Student: What are we starting from, and how does the binder sit?

The target is a four helix bundle protein from the Bacteroidota/Chlorobiota group: MDKYEMQKRLMNLVIAVIRLTKGFPISQESKVIAYQIIKSATSTAANYRAACRAKSARDFIAKMGIVEEEADETELWLELVKAINLAREEEVGPLLKEVSEIIAITVASIKTSRKTLR

The starting design is an 84-residue minibinder: MTSEEYERALERLAQQLEANKSPEVRAALLEEVKALLRKFLREQIEIMQRHGHHHFSEEENRAAIRVARAFMRVIKLAERLLAQ

Backbone model:
Amino acid sequence: MDKYEMQKRLMNLVIAVIRLTKGFPISQESKVIAYQIIKSATSTAANYRAACRAKSARDFIAKMGIVEEEADETELWLELVKAINLAREEEVGPLLKEVSEIIAITVASIKTSRKTLR
Amino acid sequence: MTSEEYERALERLAQQLEANKSPEVRAALLEEVKALLRKFLREQIEIMQRHGHHHFSEEENRAAIRVARAFMRVIKLAERLLAQ
């Protein structure tokens, strides 16, 4: 997967997350989760773009570590959406699978870059 | 409730989930965990509003994530035990 494909995929994730939160019931619980999940998803996308502009393998690894952390937080909030039924399974399930794949790709990218360090 | 108080309450609920083999008791305990989660989330809104900016400080955010992870750990435990 090239870096521009991944950037688009992450932007689509952000859009899908925003759309998901629009379907939440009106509640205090919904407000907290919407704030947190949009923040972490947006941060995942932004930090990946920064990683694509890394000036060294070490810089890339550091920035991709943030991508992994923010993607993991996005997964956490999606799991909470499911746990307290803020959205339907058919809406949350595909996003959980997508975030899981993004985490796996991120981990693999870090591992590959570590092999290039001297 | 403080983050530590939530974590202690969740630890007790996890111990009860493991000790009580009845699916009915485990289902009731899972609902208690979810009710506590809703309480936690409502309190998080109050924290956001306290600053008049509708956001969390870095310390508040780290604490919120730590507690949220503890909730998911116990919910997953309950779901695993109920699926047996």

Tutor: All structures and binding effects here are inferred by computation, not observed. The binder lays its second and third helices against a helical face of the target. From helix 2, L37, L41 and I45 cover a largely nonpolar patch that includes the target's V32, I33, L80 and I84. From helix 3, A68 and M72 meet the target's L76, with A68 also touching W77. The connecting loop rests against the target's Y35.

Polar links surround these contacts. The binder's R42, R69 and K76 form salt bridges with the target's E29, D72 and E79, respectively, and its N61 hydrogen-bonds to the target's Q36. This design is our first baseline.

Student: Briefly, how does R69→K change predicted binding?

Tutor: It leaves predicted binding about as is. Lysine, like arginine, pairs with the target's D72 and lies against its L76, so either long, positive side chain seems to serve. The baseline keeps R69.

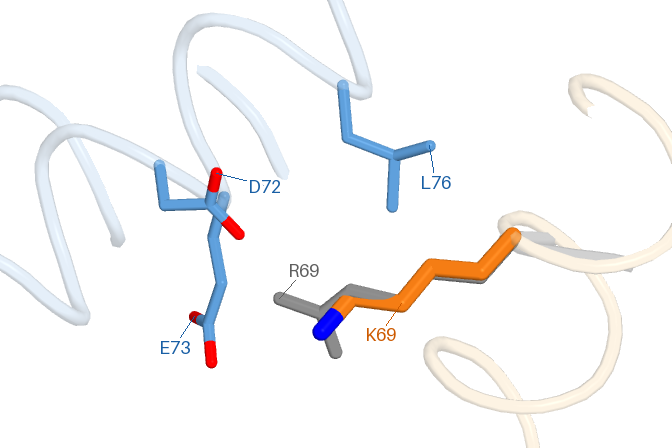
R69→K beside the target's D72, E73 and L76, with the old side chain gray, the new one orange and target residues blue. In every panel, a dashed line is a polar contact in that particular model; the text follows the consensus of the predictions, so the two can differ.

Student: True or false: N61→Q + M72→K strengthens predicted binding.

Tutor: True, predicted binding improves. The longer glutamine keeps the hydrogen bond to the target's Q36. Lysine gives up methionine's contact with the target's L80, but still lies along L76 and E79 and adds a salt bridge to E75. The binder's I65 also gains contact with the target's L76 and W77. A positive tip plausibly suits this acidic edge, though neither mutation can be credited alone. Both enter the baseline.

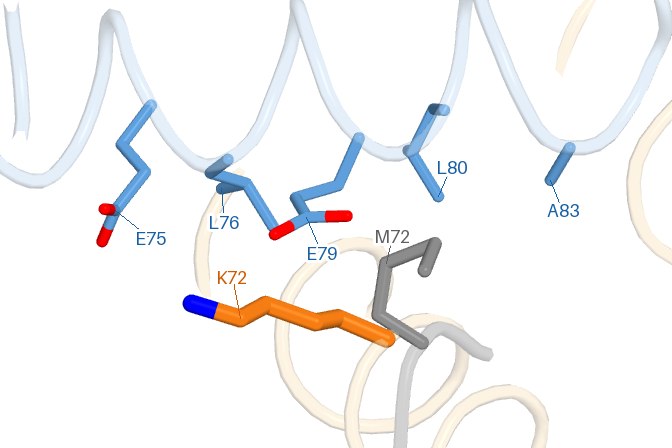
M72→K with the target's E75, L76, E79, L80 and A83.

Student: Might the Q61→F + R69→Y mutant be expected to bind more poorly?

Tutor: Yes, far poorer binding is expected. Phenylalanine touches the target's Q36 and K39 but cannot hydrogen-bond as glutamine does. Tyrosine hydrogen-bonds to the target's D72 and the backbone of E73, yet lacks the charge for a salt bridge. Either loss could contribute, and we keep neither mutation.

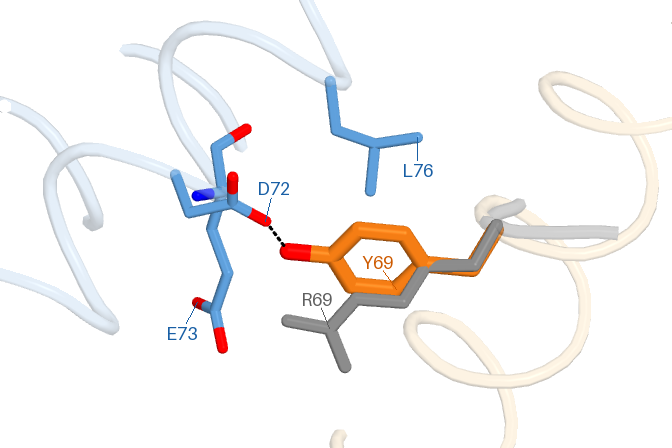
R69→Y with the target's D72, E73 and L76.

Student: What does L41→Y + K76→L do to binding?

Tutor: It erodes predicted binding sharply. Tyrosine keeps leucine's contacts with the target's E29, V32 and I33 and extends to W77 and L80. Leucine at binder position 76 only grazes the target's E79, losing that salt bridge, although the binder's K72 picks it up. The bridge from the binder's R42 to the target's E29 also disappears. Crowding at 41 and lost charge pairing are both plausible causes. The baseline stands.

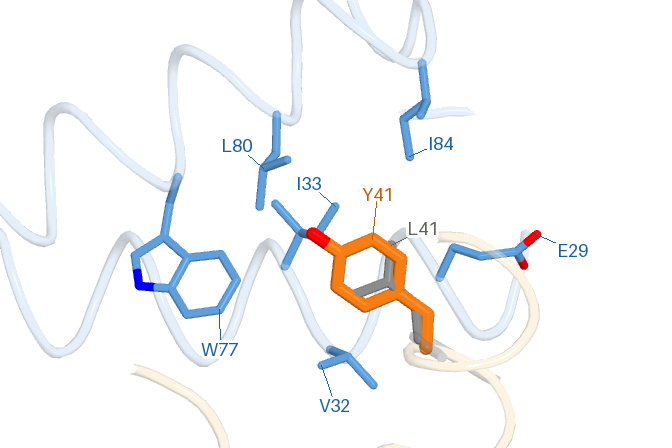
L41→Y with the target's E29, V32, I33, W77, L80 and I84.

Student: True or false: A64→Y strengthens predicted binding.

Tutor: False; predicted binding is essentially unchanged. This helix 3 alanine only brushes the target's Q36, whereas tyrosine reaches V32 and W77. Meanwhile, the binder's M48 and F56 lose contact with the target's Y35, and its I65 with the target's L76. Gains and losses may cancel, and alanine stays.

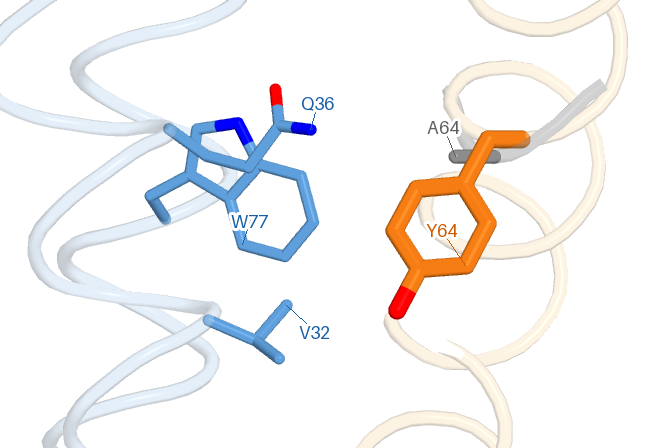
A64→Y with the target's V32, Q36 and W77.

Student: Might A64→S be expected to weaken binding?

Tutor: No; predicted binding is similar. Serine makes only glancing contact with the target's Q36 and W77, so this position seems to tolerate small and large side chains alike. The bridge from the binder's K72 to the target's E75 also drops out, suggesting it is not essential. We keep A64.

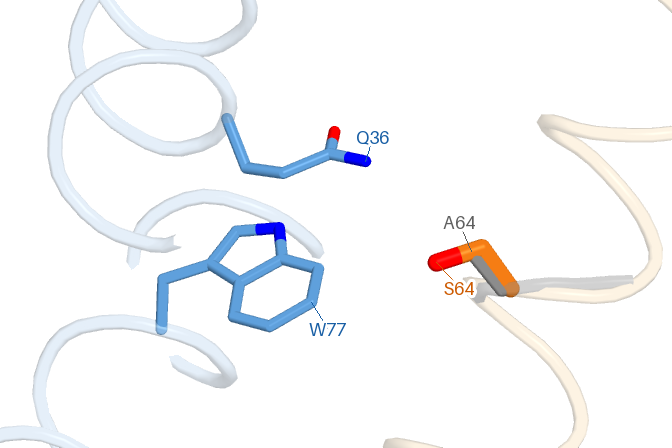
A64→S with the target's Q36 and W77.

Student: What is the effect of K34→R?

Tutor: It leaves modelled binding about where it is. On helix 2, either side chain donates a hydrogen bond to the backbone of the target's A83. Arginine appears simply to do the same job, so K34 remains.

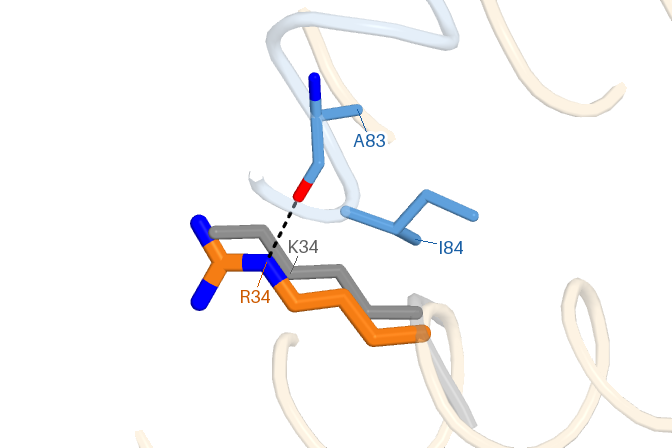
K34→R with the target's A83 and I84.

Student: True or false: I65→K + K72→I strengthens predicted binding.

Tutor: False; predicted binding gets weaker. Lysine at 65 gains a salt bridge to the target's E73 but loses isoleucine's contacts with L76 and W77. Isoleucine at 72 reaches the target's L80 but gives up the bridge to E75. Moving the charge may cost more nonpolar contact than it repays, though the two effects can't be separated. Neither is carried forward.

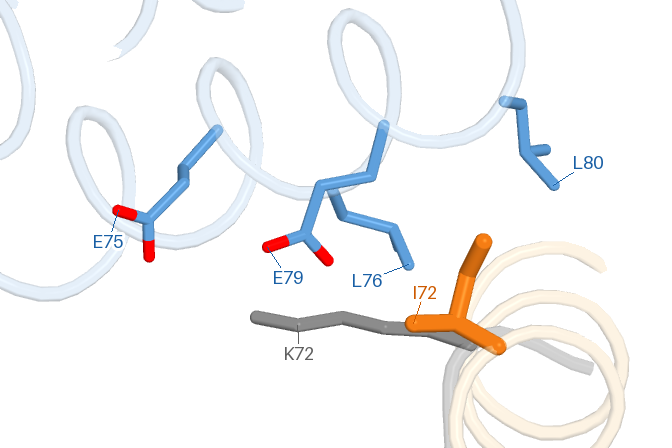
K72→I with the target's E75, L76, E79 and L80.

Student: Might the K72→Y mutant be expected to bind more poorly?

Tutor: Yes, poorer binding is expected. Tyrosine still meets the target's L76 and E79, but the bridge to E75 goes, and the binder's K76 ends up near the target's like-charged K82. Since A64→S loses the same bridge harmlessly, that repulsion or the rigid ring's fit may matter too. K72 stays.

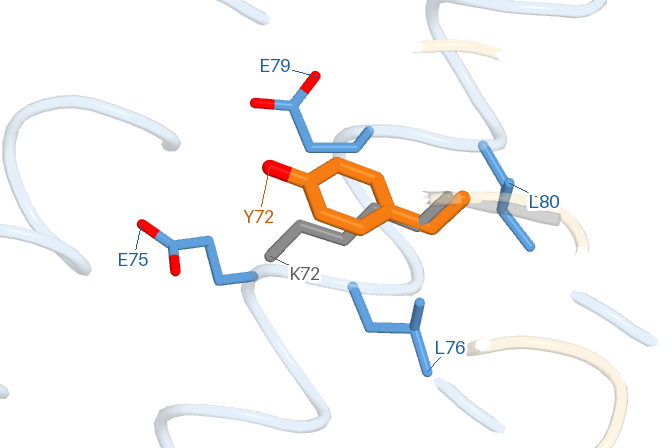
K72→Y with the target's E75, L76, E79 and L80.

Student: How does Q61→S change binding?

Tutor: It erodes predicted binding. Serine only skims the target's Q36 and K39, and glutamine's hydrogen bond to Q36 is lost. With no other mutation involved, this suggests that polarity is not enough: the side chain must also reach its partner. We keep Q61.

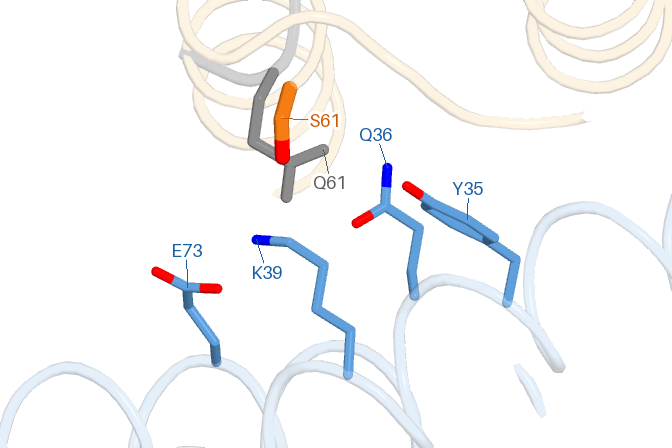
Q61→S with the target's Y35, Q36, K39 and E73.

Student: True or false: L41→F strengthens predicted binding.

Tutor: False; predicted binding weakens. Phenylalanine retains the contacts with the target's E29, V32 and I33 and adds W77 and I84, while the binder's K72 gains a bridge to the target's E79. Those gains don't explain the decline. Perhaps a ring fits this central spot less comfortably than leucine, which would also agree with the tyrosine mutant. L41 remains.

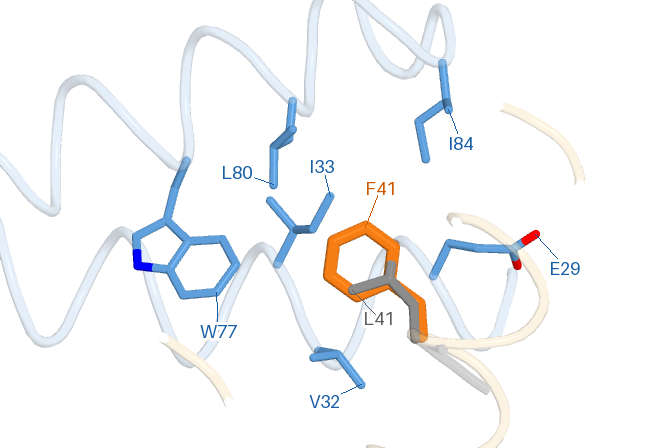
L41→F with the target's E29, V32, I33, W77, L80 and I84.

Student: Might I65→F + K76→N be expected to weaken binding?

Tutor: Yes, much weaker binding is expected. Phenylalanine touches the target's E73 and L76 but loses W77. The short, neutral asparagine hardly reaches the target's E79, so that salt bridge goes, as does the one from the binder's R69 to the target's D72. New hydrogen bonds to the target's Y35 and E73 apparently cannot compensate. We can't divide the blame, and the baseline holds.

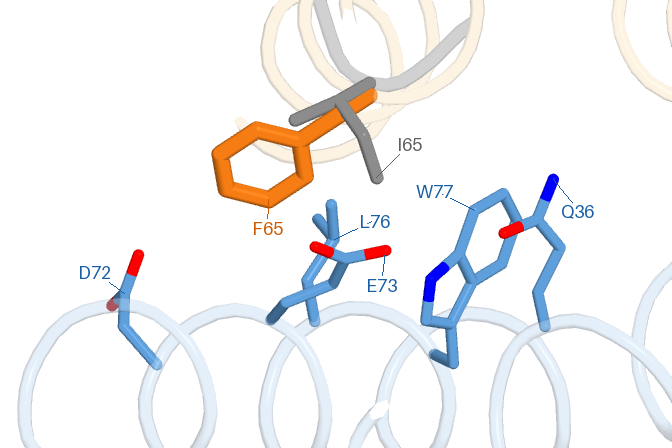
I65→F with the target's Q36, D72, E73, L76 and W77.

Student: Briefly, what does Q44→M + Q61→L do?

Tutor: It greatly reduces predicted binding. Methionine extends the helix 2 contact from the target's V32 to Q36 and W77. Leucine, however, cannot make glutamine's hydrogen bond to Q36, and the binder's F56 loses the target's Y35. The serine result makes position 61 a likely contributor, but methionine's own effect is unknown. Both glutamines stay.

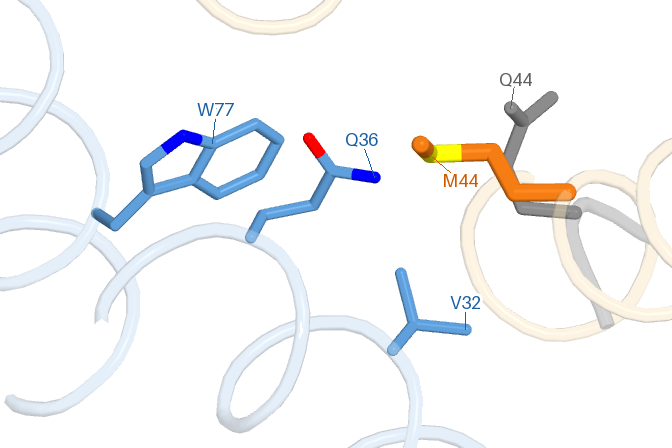
Q44→M with the target's V32, Q36 and W77.

Student: True or false: I45→Y strengthens predicted binding.

Tutor: True, predicted binding improves. Tyrosine meets the same target residues as isoleucine, Q28, K31 and V32, so the contacts alone don't explain the gain. A broad ring may cover the valine and the nonpolar stretches of the two long side chains more fully. Y45 joins the baseline.

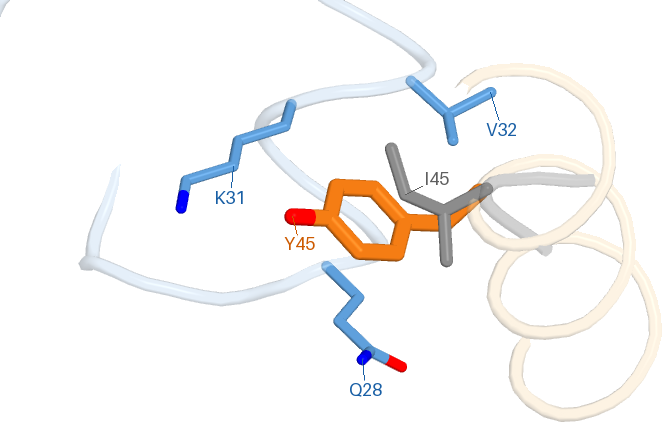
I45→Y with the target's Q28, K31 and V32.

Student: Might the Y45→F mutant be expected to bind more poorly?

Tutor: No; predicted binding is similar. Phenylalanine lies against the same Q28, K31 and V32 of the target. Removing the hydroxyl makes little difference, which points to the ring as the useful feature. We keep Y45.

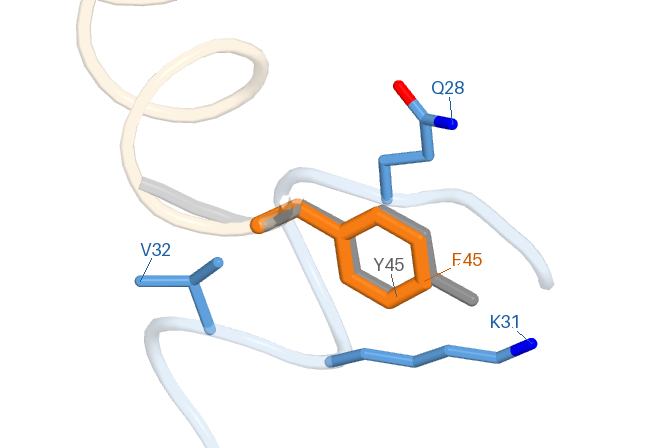
Y45→F with the target's Q28, K31 and V32.

Student: How does R38→I + K72→M change binding?

Tutor: It leaves predicted binding roughly as is. Isoleucine on helix 2 has only faint contact with the target's E29 and I84, both of which arginine lies against. Methionine trades the bridge to the target's E75 for contact with L80. Unless the mutations offset each other, neither charge is essential, so the earlier gain from N61→Q + M72→K cannot safely be assigned to lysine. The baseline is unchanged.

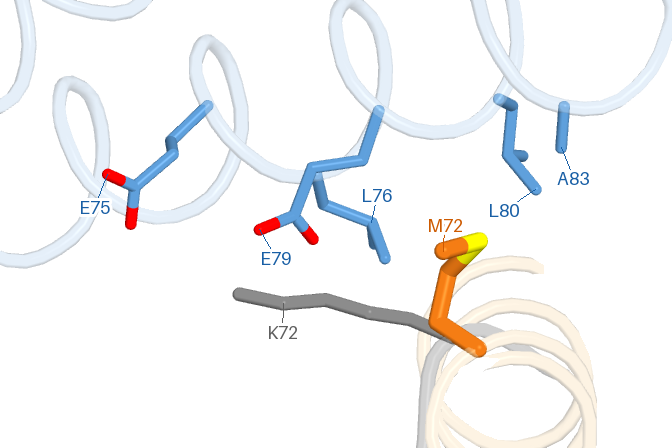
K72→M with the target's E75, L76, E79, L80 and A83.

Student: Which design comes out best overall?

Tutor: The one carrying I45→Y + N61→Q + M72→K. It has a confidently modelled interface and is predicted to bind better than the start.

Its sequence is: MTSEEYERALERLAQQLEANKSPEVRAALLEEVKALLRKFLREQYEIMQRHGHHHFSEEEQRAAIRVARAFKRVIKLAERLLAQ

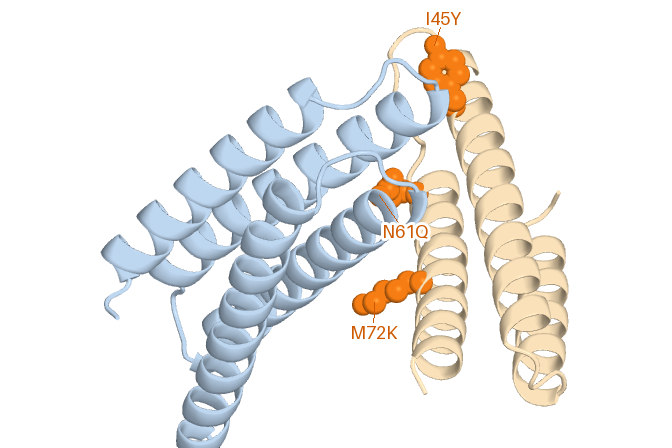
The whole final complex, with the target pale blue, the binder pale orange and the side chains that differ from the start as orange spheres.

Student: So what does this target want from a binder?

Tutor: The predictions favor a snug nonpolar center, with the binder's L37, L41, I65 and A68 covering the target's V32, I33, L76, W77, L80 and I84. They favor leucine over a ring at binder position 41, but a ring, tyrosine or phenylalanine, at 45. At 61 they favor an amide long enough to hydrogen-bond to the target's Q36.

Around that center, the favored designs keep positive side chains at binder positions 42, 69 and 76, facing the target's E29, D72 and E79. The support for these charges and for I65 is less direct, since R42 is never mutated and the losses at 65, 69 and 76 all come from paired mutations. Binder position 72 seems to suit a long, flexible lysine or methionine, 34 and 69 accept lysine or arginine, and 64 is permissive.

The predictions argue against rings at binder positions 41 and 72, short or nonpolar side chains at 61, and probably the loss of charge facing the target's D72 and E79. They also warn against adding bulk merely to touch more target residues.